# Refining a Minibinder Against a Bacillota Acetyltransferase

The target is an acetyltransferase of the isoleucine patch superfamily from Bacillota; the sequence shown may be one domain of it. The binder is a 70-residue minibinder.

Target sequence: MNKMFRLLVQLYGDLRWLWLNGIVNKIPFWPIRWLFYIMCGMKIGKNSRIGIRTTIIYPKNIKIGSGVIINEDCYLDGRGGLDIGDNTSISIYSKIVTASHSKSSETFEYHSNKTHIGQNVWIGIGAIILDDSYIEDECVISAGSVFKGKSEKGYVYAGNPAVIVNERKLVKKYTLKRNSLII

Starting design: GLTVEIRDEKVIVRAGNETVEFDRPNAGQAILLAALAEYFPAMFEFLLRLMLENGYLTPEEVEILRRGRQ

In silico complex, binder last:
């Protein structure tokens, strides 16, 4: 492959990042942010919203269901693939990671692994979801927690590392809507 | 052309004698469609395809909107 071609591909990726995270994610009118995100290949279901200043990495591999509310100043990493189920709420300052490095490798080897977040999940303020995580439906990841691995449906997780601290006991599934025209 | 009516729970786009309804949270998308239909037909078609792919519209609703633009 031509060295110039590889440089141009790398430059494109850098420019897309600067465009999405330097300009687009600061546009206060949600329909305009939405338009640019789906033009970059991101999948976003109806009734969903992604808050201002949220960082988007590799949007082509991010699938967001319907009625998903992602608040301001989040970090959405699509490098390993990211699926977010219907009616999930992700609170401000949360970080969803899908890429890392091998801690045992002498070469500090890069890797990326898909993260899945189910339906009607509640991710608390400032929570961190690490790569290769599978969060089952109806879970809560408490504020400030660090989660990795596979959860059990309908439980509340807290701490670093996050562990079961309670049963959620969600009586009825809800749908999420945000009706504001602009923000 | 297309006209948009915003109600408490729904947004109605009128396409001639036919209508397409959107949930209220999608009002911005409906407004973008109507605005593009008048002045930017190529971008209007592109947006219809993206909205179909992302579950905002059924194929029948796409045809209603396409016909209503002329």
């Amino acid at each position: 492959m031509n060295k110039m071609f590889r440089l141009l591909v790398q430059l494109y990726g850098d420019l897309r990042w600067l465009w999405l995270n330097g300009i687009v994610n600061k546009i206060p009118f949600w329909p305009i942010r939405w338009l640019f995100y789906i033009m970059c290949g991101m999948k976003i279901g109806k009734n969903s919203r992604i808050g201002i200043r949220t960082t988007i990495i590799y949007p082509k591999n991010i699938k967001i269901g319907s009625g998903v509310i992602i608040n301001e100043d989040c970090y959405l990493d699509g490098r390993g693939g990211l699926d977010i189920g219907d009616n999930t709420s992700i609170s401000i300052y949360s970080k969803i990671v899908t890429a890392s490095h091998s801690k045992s490798s002498e070469t500090f080897e890069y890797h990326s692994n898909k993260t899945h977040i189910g339906q009607n999940v509640w991710i608390g303020i400032g929570a961190i979801i690490l790569d290769d995580s599978y969060i089952e439906d109806e879970c809560v990841i408490s504020a400030g927690s660090v989660f990795k691995g596979k959860s059990e449906k309908g439980y509340v997780y807290a701490g670093n590392p996050a562990v079961i601290v309670n049963e959620r006991k969600l009586v009825k599934k809800y749908t999420l809507k945000r009706n504001s025209l602009i923000i | 052309g297309l006209t948009v009516e915003i109600r408490d729970e729904k947004v109605i786009v009128r396409a001639g004698n036919e209508t397409v309804e959107f949930d209220r949270p999608n009002a911005g998308q409906a407004i973008l469609l109507a605005a593009l239909a008048e002045y930017f037909p190529a971008m209007f078609e592109f947006l219809l395809r993206l909205m179909l792919e992302n579950g905002y519209l059924t194929p029948e609703e796409v045809e209603i909107l396409r016909r209503g633009r002329q």

The target site combines a greasy helical surface with polar loops. Its helices offer Trp30, Pro31, Ile32, Trp34, Leu35, Ile38 and Met39. Beside them lie the loop from Lys43 to Ser48 and a second stretch containing Lys177, Arg178, Asn179 and Leu181.

In the starting model, the binder covers the helices with its own two helices. Leu32 and Gln29 come from the first, and Met43, Phe46, Leu47, Leu50 and Met51 from the second. Asp23, Arg24, Pro25 and Asn26 reach the loops, as do Asn54 and Tyr56 at the other end. All structures here are models, and every gain or loss in binding was computed, never measured at the bench.

Each step below changes the reference, meaning the best design so far. A mutation is carried forward only if the design containing it becomes the new reference.

## Step 1: L32Q + L50A

Leu32 in helix 1 became Gln, and Leu50 in helix 2 became Ala. The pair was predicted to be very harmful, so the reference stayed as it was. Leu32 had packed against the target's Pro31 and Trp34, and Leu50 against its Ile38. Neither replacement could be placed reliably in the model. One mutation brought polarity to a greasy surface and the other removed bulk, either of which could plausibly hurt; the test does not separate them.

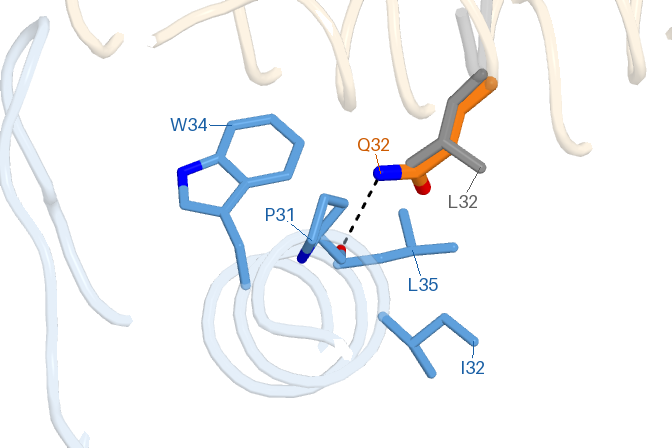
Close-up of L32Q with target residues Pro31, Ile32, Trp34 and Leu35; the old side chain is gray, the new one orange and the target blue. The close-ups each come from a single predicted structure, whose polar contacts are dashed; the description keeps to bonds found in a majority of the models.

## Step 2: A27M + G28I

Two small helix 1 residues, Ala27 and Gly28, were enlarged to Met and Ile. The modelled interface deteriorated severely, and both mutations were dropped. The original residues had made only slight contact, Ala27 with the target's Leu181 and Gly28 with Pro31 and Leu181. The model gave no trustworthy position for either larger side chain. Perhaps there was too little room for the added bulk, though the two changes were never tried apart.

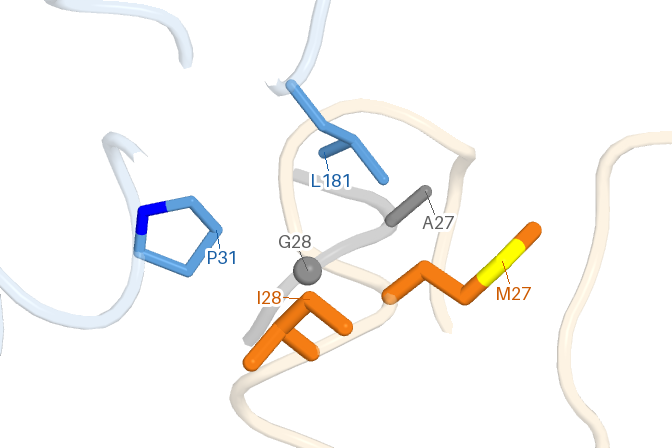
Close-up of A27M and G28I beside the target's Pro31 and Leu181.

## Step 3: F46W + L47H

In helix 2, Phe46 became Trp and its neighbor Leu47 became His. This design was predicted to bind worse than the reference, which was kept. Trp46 still packed on the target's Met39 and added Leu35, while His47 kept the contact with Trp34 that Leu47 had made. Binder Met51, however, lost its packing on Trp34. That loss may have contributed, but the model does not show which mutation was responsible.

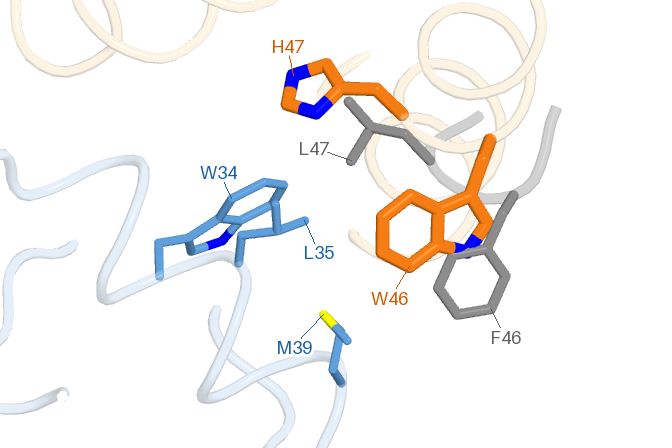
Close-up of F46W and L47H with the target's Trp34, Leu35 and Met39.

## Step 4: Q29A

Gln29, in helix 1, was shortened to Ala. On its own, this mutation was expected to reduce affinity greatly, and Gln29 was retained. The Gln side chain had packed against the target's Trp34, whereas the Ala variant had no dependable modelled pose. Ala is much smaller, so a likely reason is the loss of side-chain surface against that Trp.

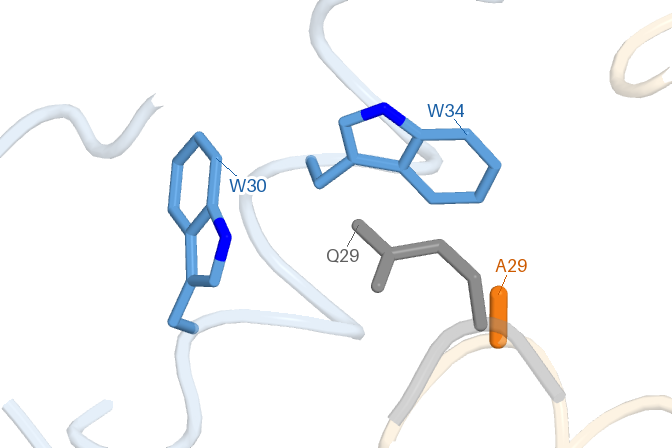
Close-up of Q29A near the target's Trp30 and Trp34.

## Step 5: F46R

Position 46 in helix 2 was changed again, this time from Phe to Arg. The predicted effect was positive, and F46R entered the reference. Phe46 had packed on the target's Met39; Arg46 made only marginal contact with it. The gain therefore came with less direct packing, and the contacts do not explain it.

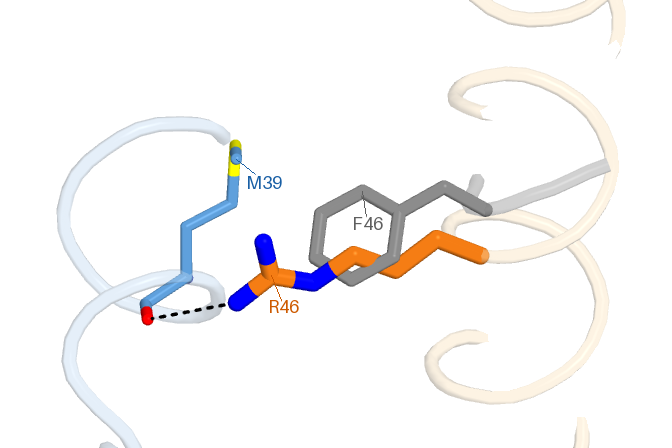
Close-up of F46R beside the target's Met39.

## Step 6: Y56D

Tyr56, in the loop after helix 2, became Asp. The predicted effect was strongly negative, and the reference kept its Tyr. That residue had packed on the target's Trp34, Gly45 and Lys46, and had hydrogen-bonded to Trp34 and to the backbone of Ile44 and Gly45. Asp56 had no confidently modelled placement. Asp lacks an aromatic ring and is much smaller, so it probably could not replace this broad set of contacts, even with a positively charged Lys nearby.

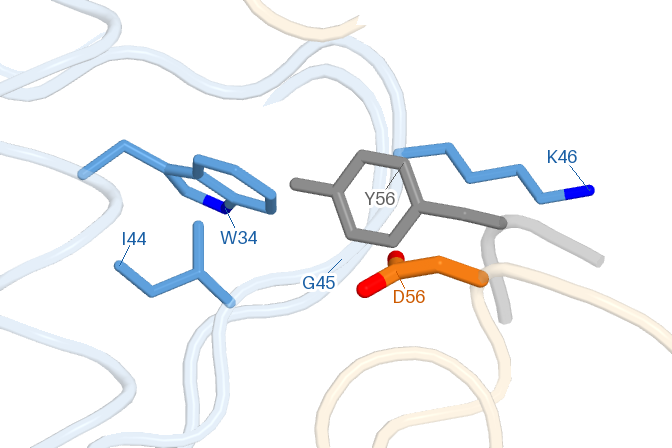
Close-up of Y56D with the target's Trp34, Ile44, Gly45 and Lys46.

## Step 7: L50I + Y56N

Leu50 in helix 2 became Ile, and Tyr56 in the loop became Asn. Together they were predicted to be very harmful, and neither was adopted. Ile50 packed on the target's Ile38, as Leu50 had, and also on Met39. Asn56 kept a hydrogen bond to the backbone of Ile44 but lost the other contacts of Tyr56. Farther away, Asp23 and Pro25 lost packing on Asn47, and Arg24 lost it on Asn179. Given step 6, losing the Tyr ring is the likelier cause, but L50I was not tested alone.

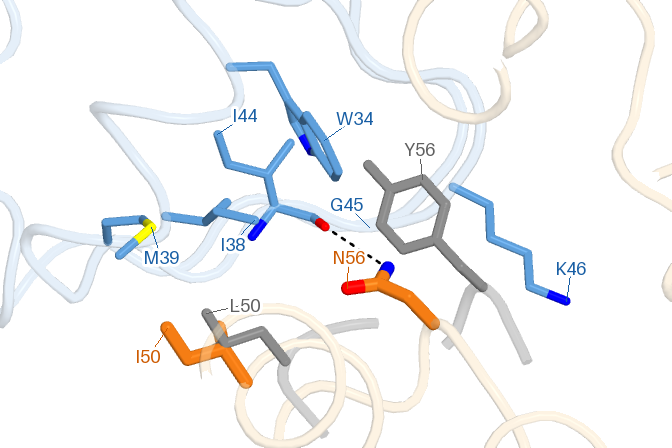
Close-up of L50I and Y56N with the target's Trp34, Ile38, Met39, Ile44, Gly45 and Lys46.

## Step 8: L32M

Leu32 in helix 1 became Met, another nonpolar residue. The design was predicted to bind worse, so Leu32 remained. Met32 still packed on the target's Pro31 and Trp34, just as Leu had. The one recorded loss was elsewhere: binder Met43 no longer packed on target Met39. Met is longer and more flexible than Leu, which may suit this spot less well, but the direct contacts do not settle the matter.

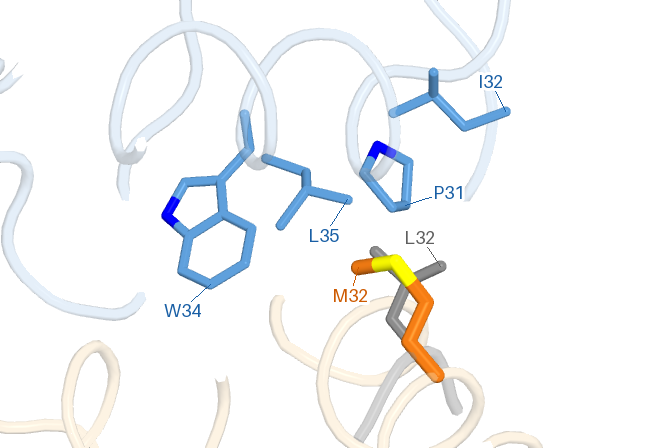
Close-up of L32M with the target's Pro31, Ile32, Trp34 and Leu35.

## Step 9: N26D

Asn26, in the loop before helix 1, became Asp. This mutation was expected to enhance affinity, and it joined F46R in the reference. Asn26 had hydrogen-bonded to both the side chain and the backbone of the target's Asn47. Asp26 kept the backbone bond, gave up the side-chain one and packed on Lys46. Its negative charge near that positive Lys is a plausible source of the gain. Arg24 also gained a hydrogen bond to the backbone of Asn179.

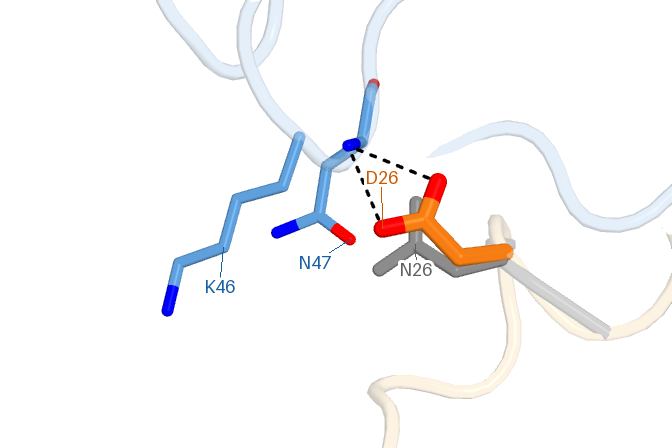
Close-up of N26D with the target's Lys46 and Asn47.

## Step 10: R7L

Arg7, in a loop, became Leu. The predicted change was negligible, and the reference kept Arg7. Neither side chain had a steady contact with the target, which fits an outcome that hardly moved.

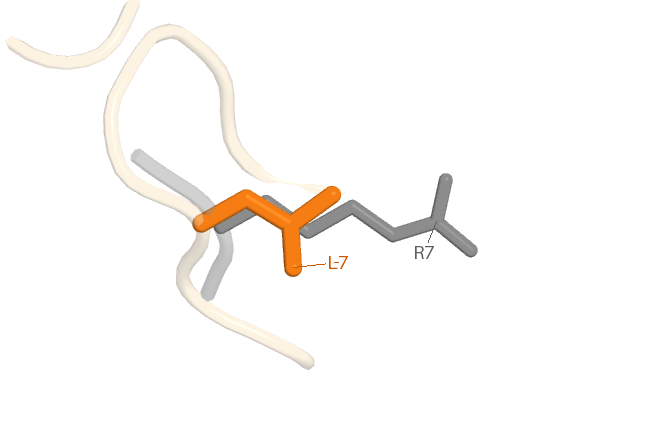
Close-up of R7L, with no target residue near enough to be drawn.

## Step 11: N54F

Asn54, near the end of helix 2, became Phe. The modelled interface deteriorated, and the mutation was rejected. Asn54 had hydrogen-bonded to the backbone of the target's Ile44. Phe54 instead packed on Ile38, Met42 and Lys43. More packing did not compensate, perhaps because nonpolar Phe cannot replace the lost hydrogen bond.

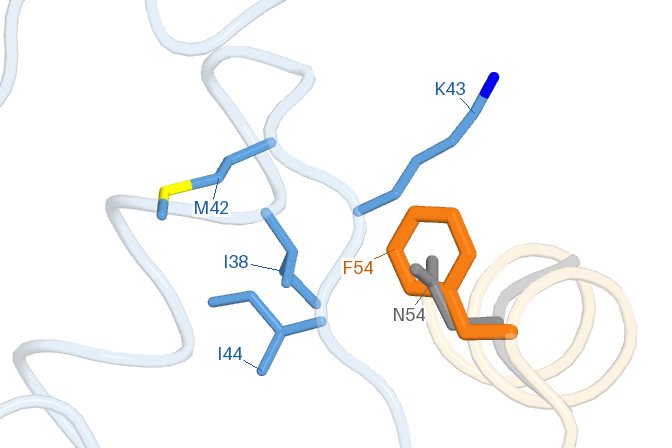
Close-up of N54F with the target's Ile38, Met42, Lys43 and Ile44.

## Step 12: M51Q

Met51, in helix 2, became Gln. The mutation was predicted to be severely harmful, and Met51 stayed. Met had packed on the target's Trp34, but Gln51 only grazed Trp34 and Ile38. Tyr56 also lost its packing and hydrogen bond to Trp34, and Asn54 its bond to the backbone of Ile44. A few new contacts elsewhere did not offset this. Polar Gln is probably a poorer partner than Met for this greasy surface.

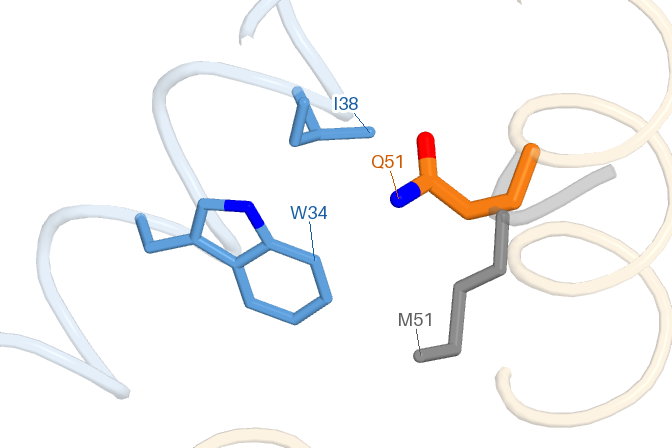
Close-up of M51Q beside the target's Trp34 and Ile38.

## Step 13: E53F

Glu53, in helix 2, became Phe. The predicted effect was negative, and Glu53 was kept. Glu had touched the target's Lys43 only lightly, whereas Phe53 packed on it. Losing a negative charge near a positive Lys may outweigh that extra contact. Binder Met43 also lost its packing on target Met39.

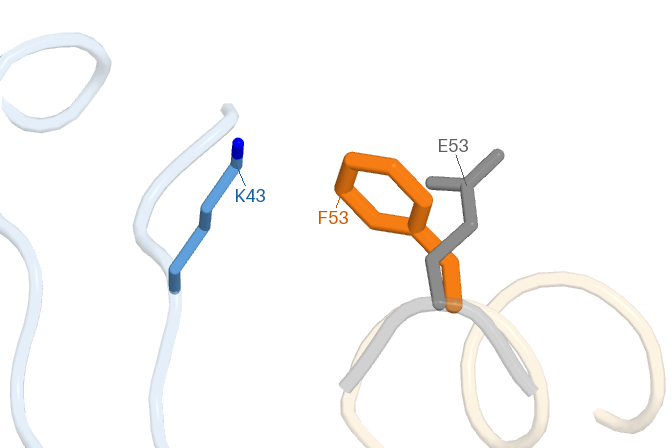
Close-up of E53F beside the target's Lys43.

## Step 14: D23S

Asp23, in strand 3, became Ser. The mutation was predicted to be essentially harmless, but it brought no gain, so Asp23 remained. Ser23 preserved the hydrogen bond to the target's Asn47 while losing the packing around it. Ser is small but still polar, which may be enough here.

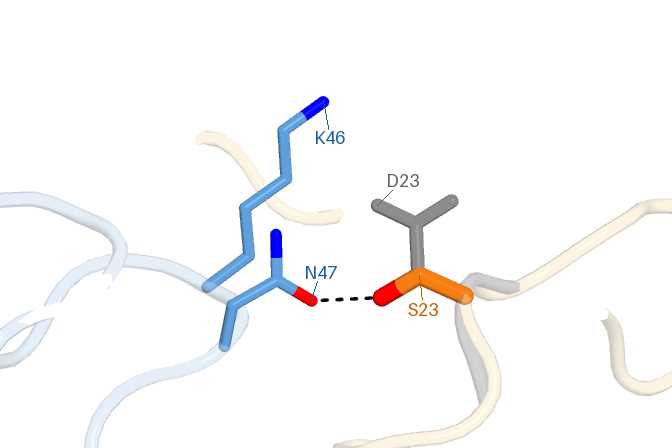
Close-up of D23S with the target's Lys46 and Asn47.

## Step 15: L32V + L47V

Leu32 in helix 1 and Leu47 in helix 2 both became Val. The pair was predicted to bind better than the reference and replaced it. Val32 kept packing on the target's Pro31 and Leu35 but lost Trp34; Val47 made only light contact with Trp34, Leu35 and Ile38. Asn54 gained packing on Ile44, while Leu50 lost it on Met39. These mixed changes do not explain the improvement, and neither Val was tested alone.

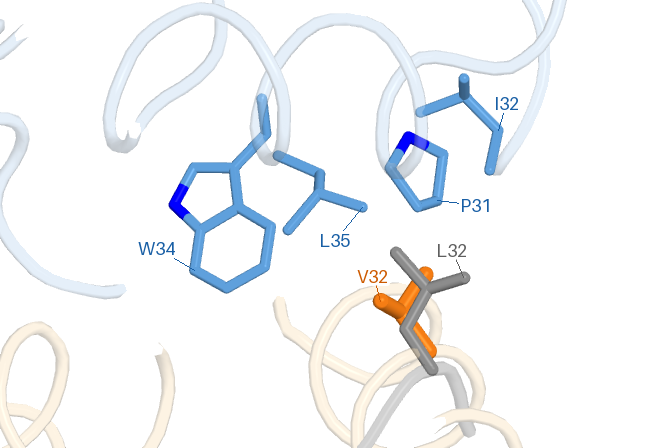
Close-up of L32V with the target's Pro31, Ile32, Trp34 and Leu35.

## The final design

The last reference is the overall best. It carries F46R, N26D, L32V and L47V, and is predicted to bind far better than the starting design.

Final design: GLTVEIRDEKVIVRAGNETVEFDRPDAGQAIVLAALAEYFPAMFERVLRLMLENGYLTPEEVEILRRGRQ

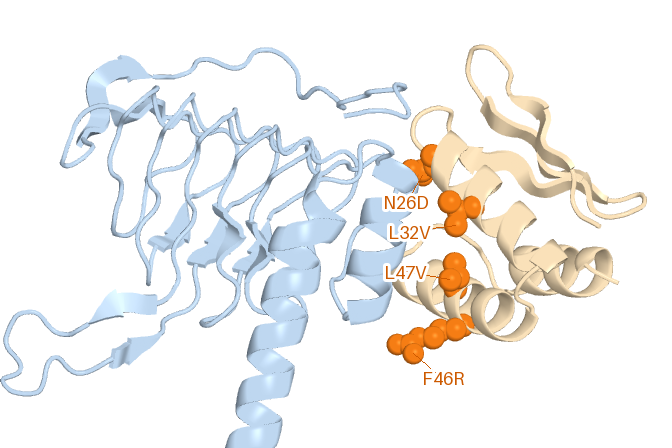
The whole final complex, with the target pale blue, the binder pale orange and the side chains that differ from the start shown as orange spheres.

## What this target wants from a binder

The predictions favor a binder that grips Trp34 from several sides. Tyr56 appears central, since it joins an aromatic ring to hydrogen bonds; Asp failed there, as did Asn alongside L50I. Gln29 and Met51 also seem hard to replace, by Ala and Gln respectively.

Position 32 favors a compact nonpolar side chain. Met was worse than Leu, and Val did well, though only together with L47V. Polar Gln fared badly there, but in a pair with L50A. Leu50 is best kept nonpolar and facing Ile38, a cautious reading because it was never changed alone.

Around the target's loops, polarity and charge matter more. The predictions favor Asp26 near Lys46, Glu53 near Lys43, and Asn54 bonded to the backbone of Ile44. Position 23 tolerates Asp or Ser. At position 46, Arg is preferred to Phe, for reasons the contacts leave open.

What to avoid is bulk at Ala27 and Gly28, at least in combination, and large aromatics at positions 53 and 54. Added contact alone is a poor guide: both Phe mutations packed more and were still predicted to bind worse.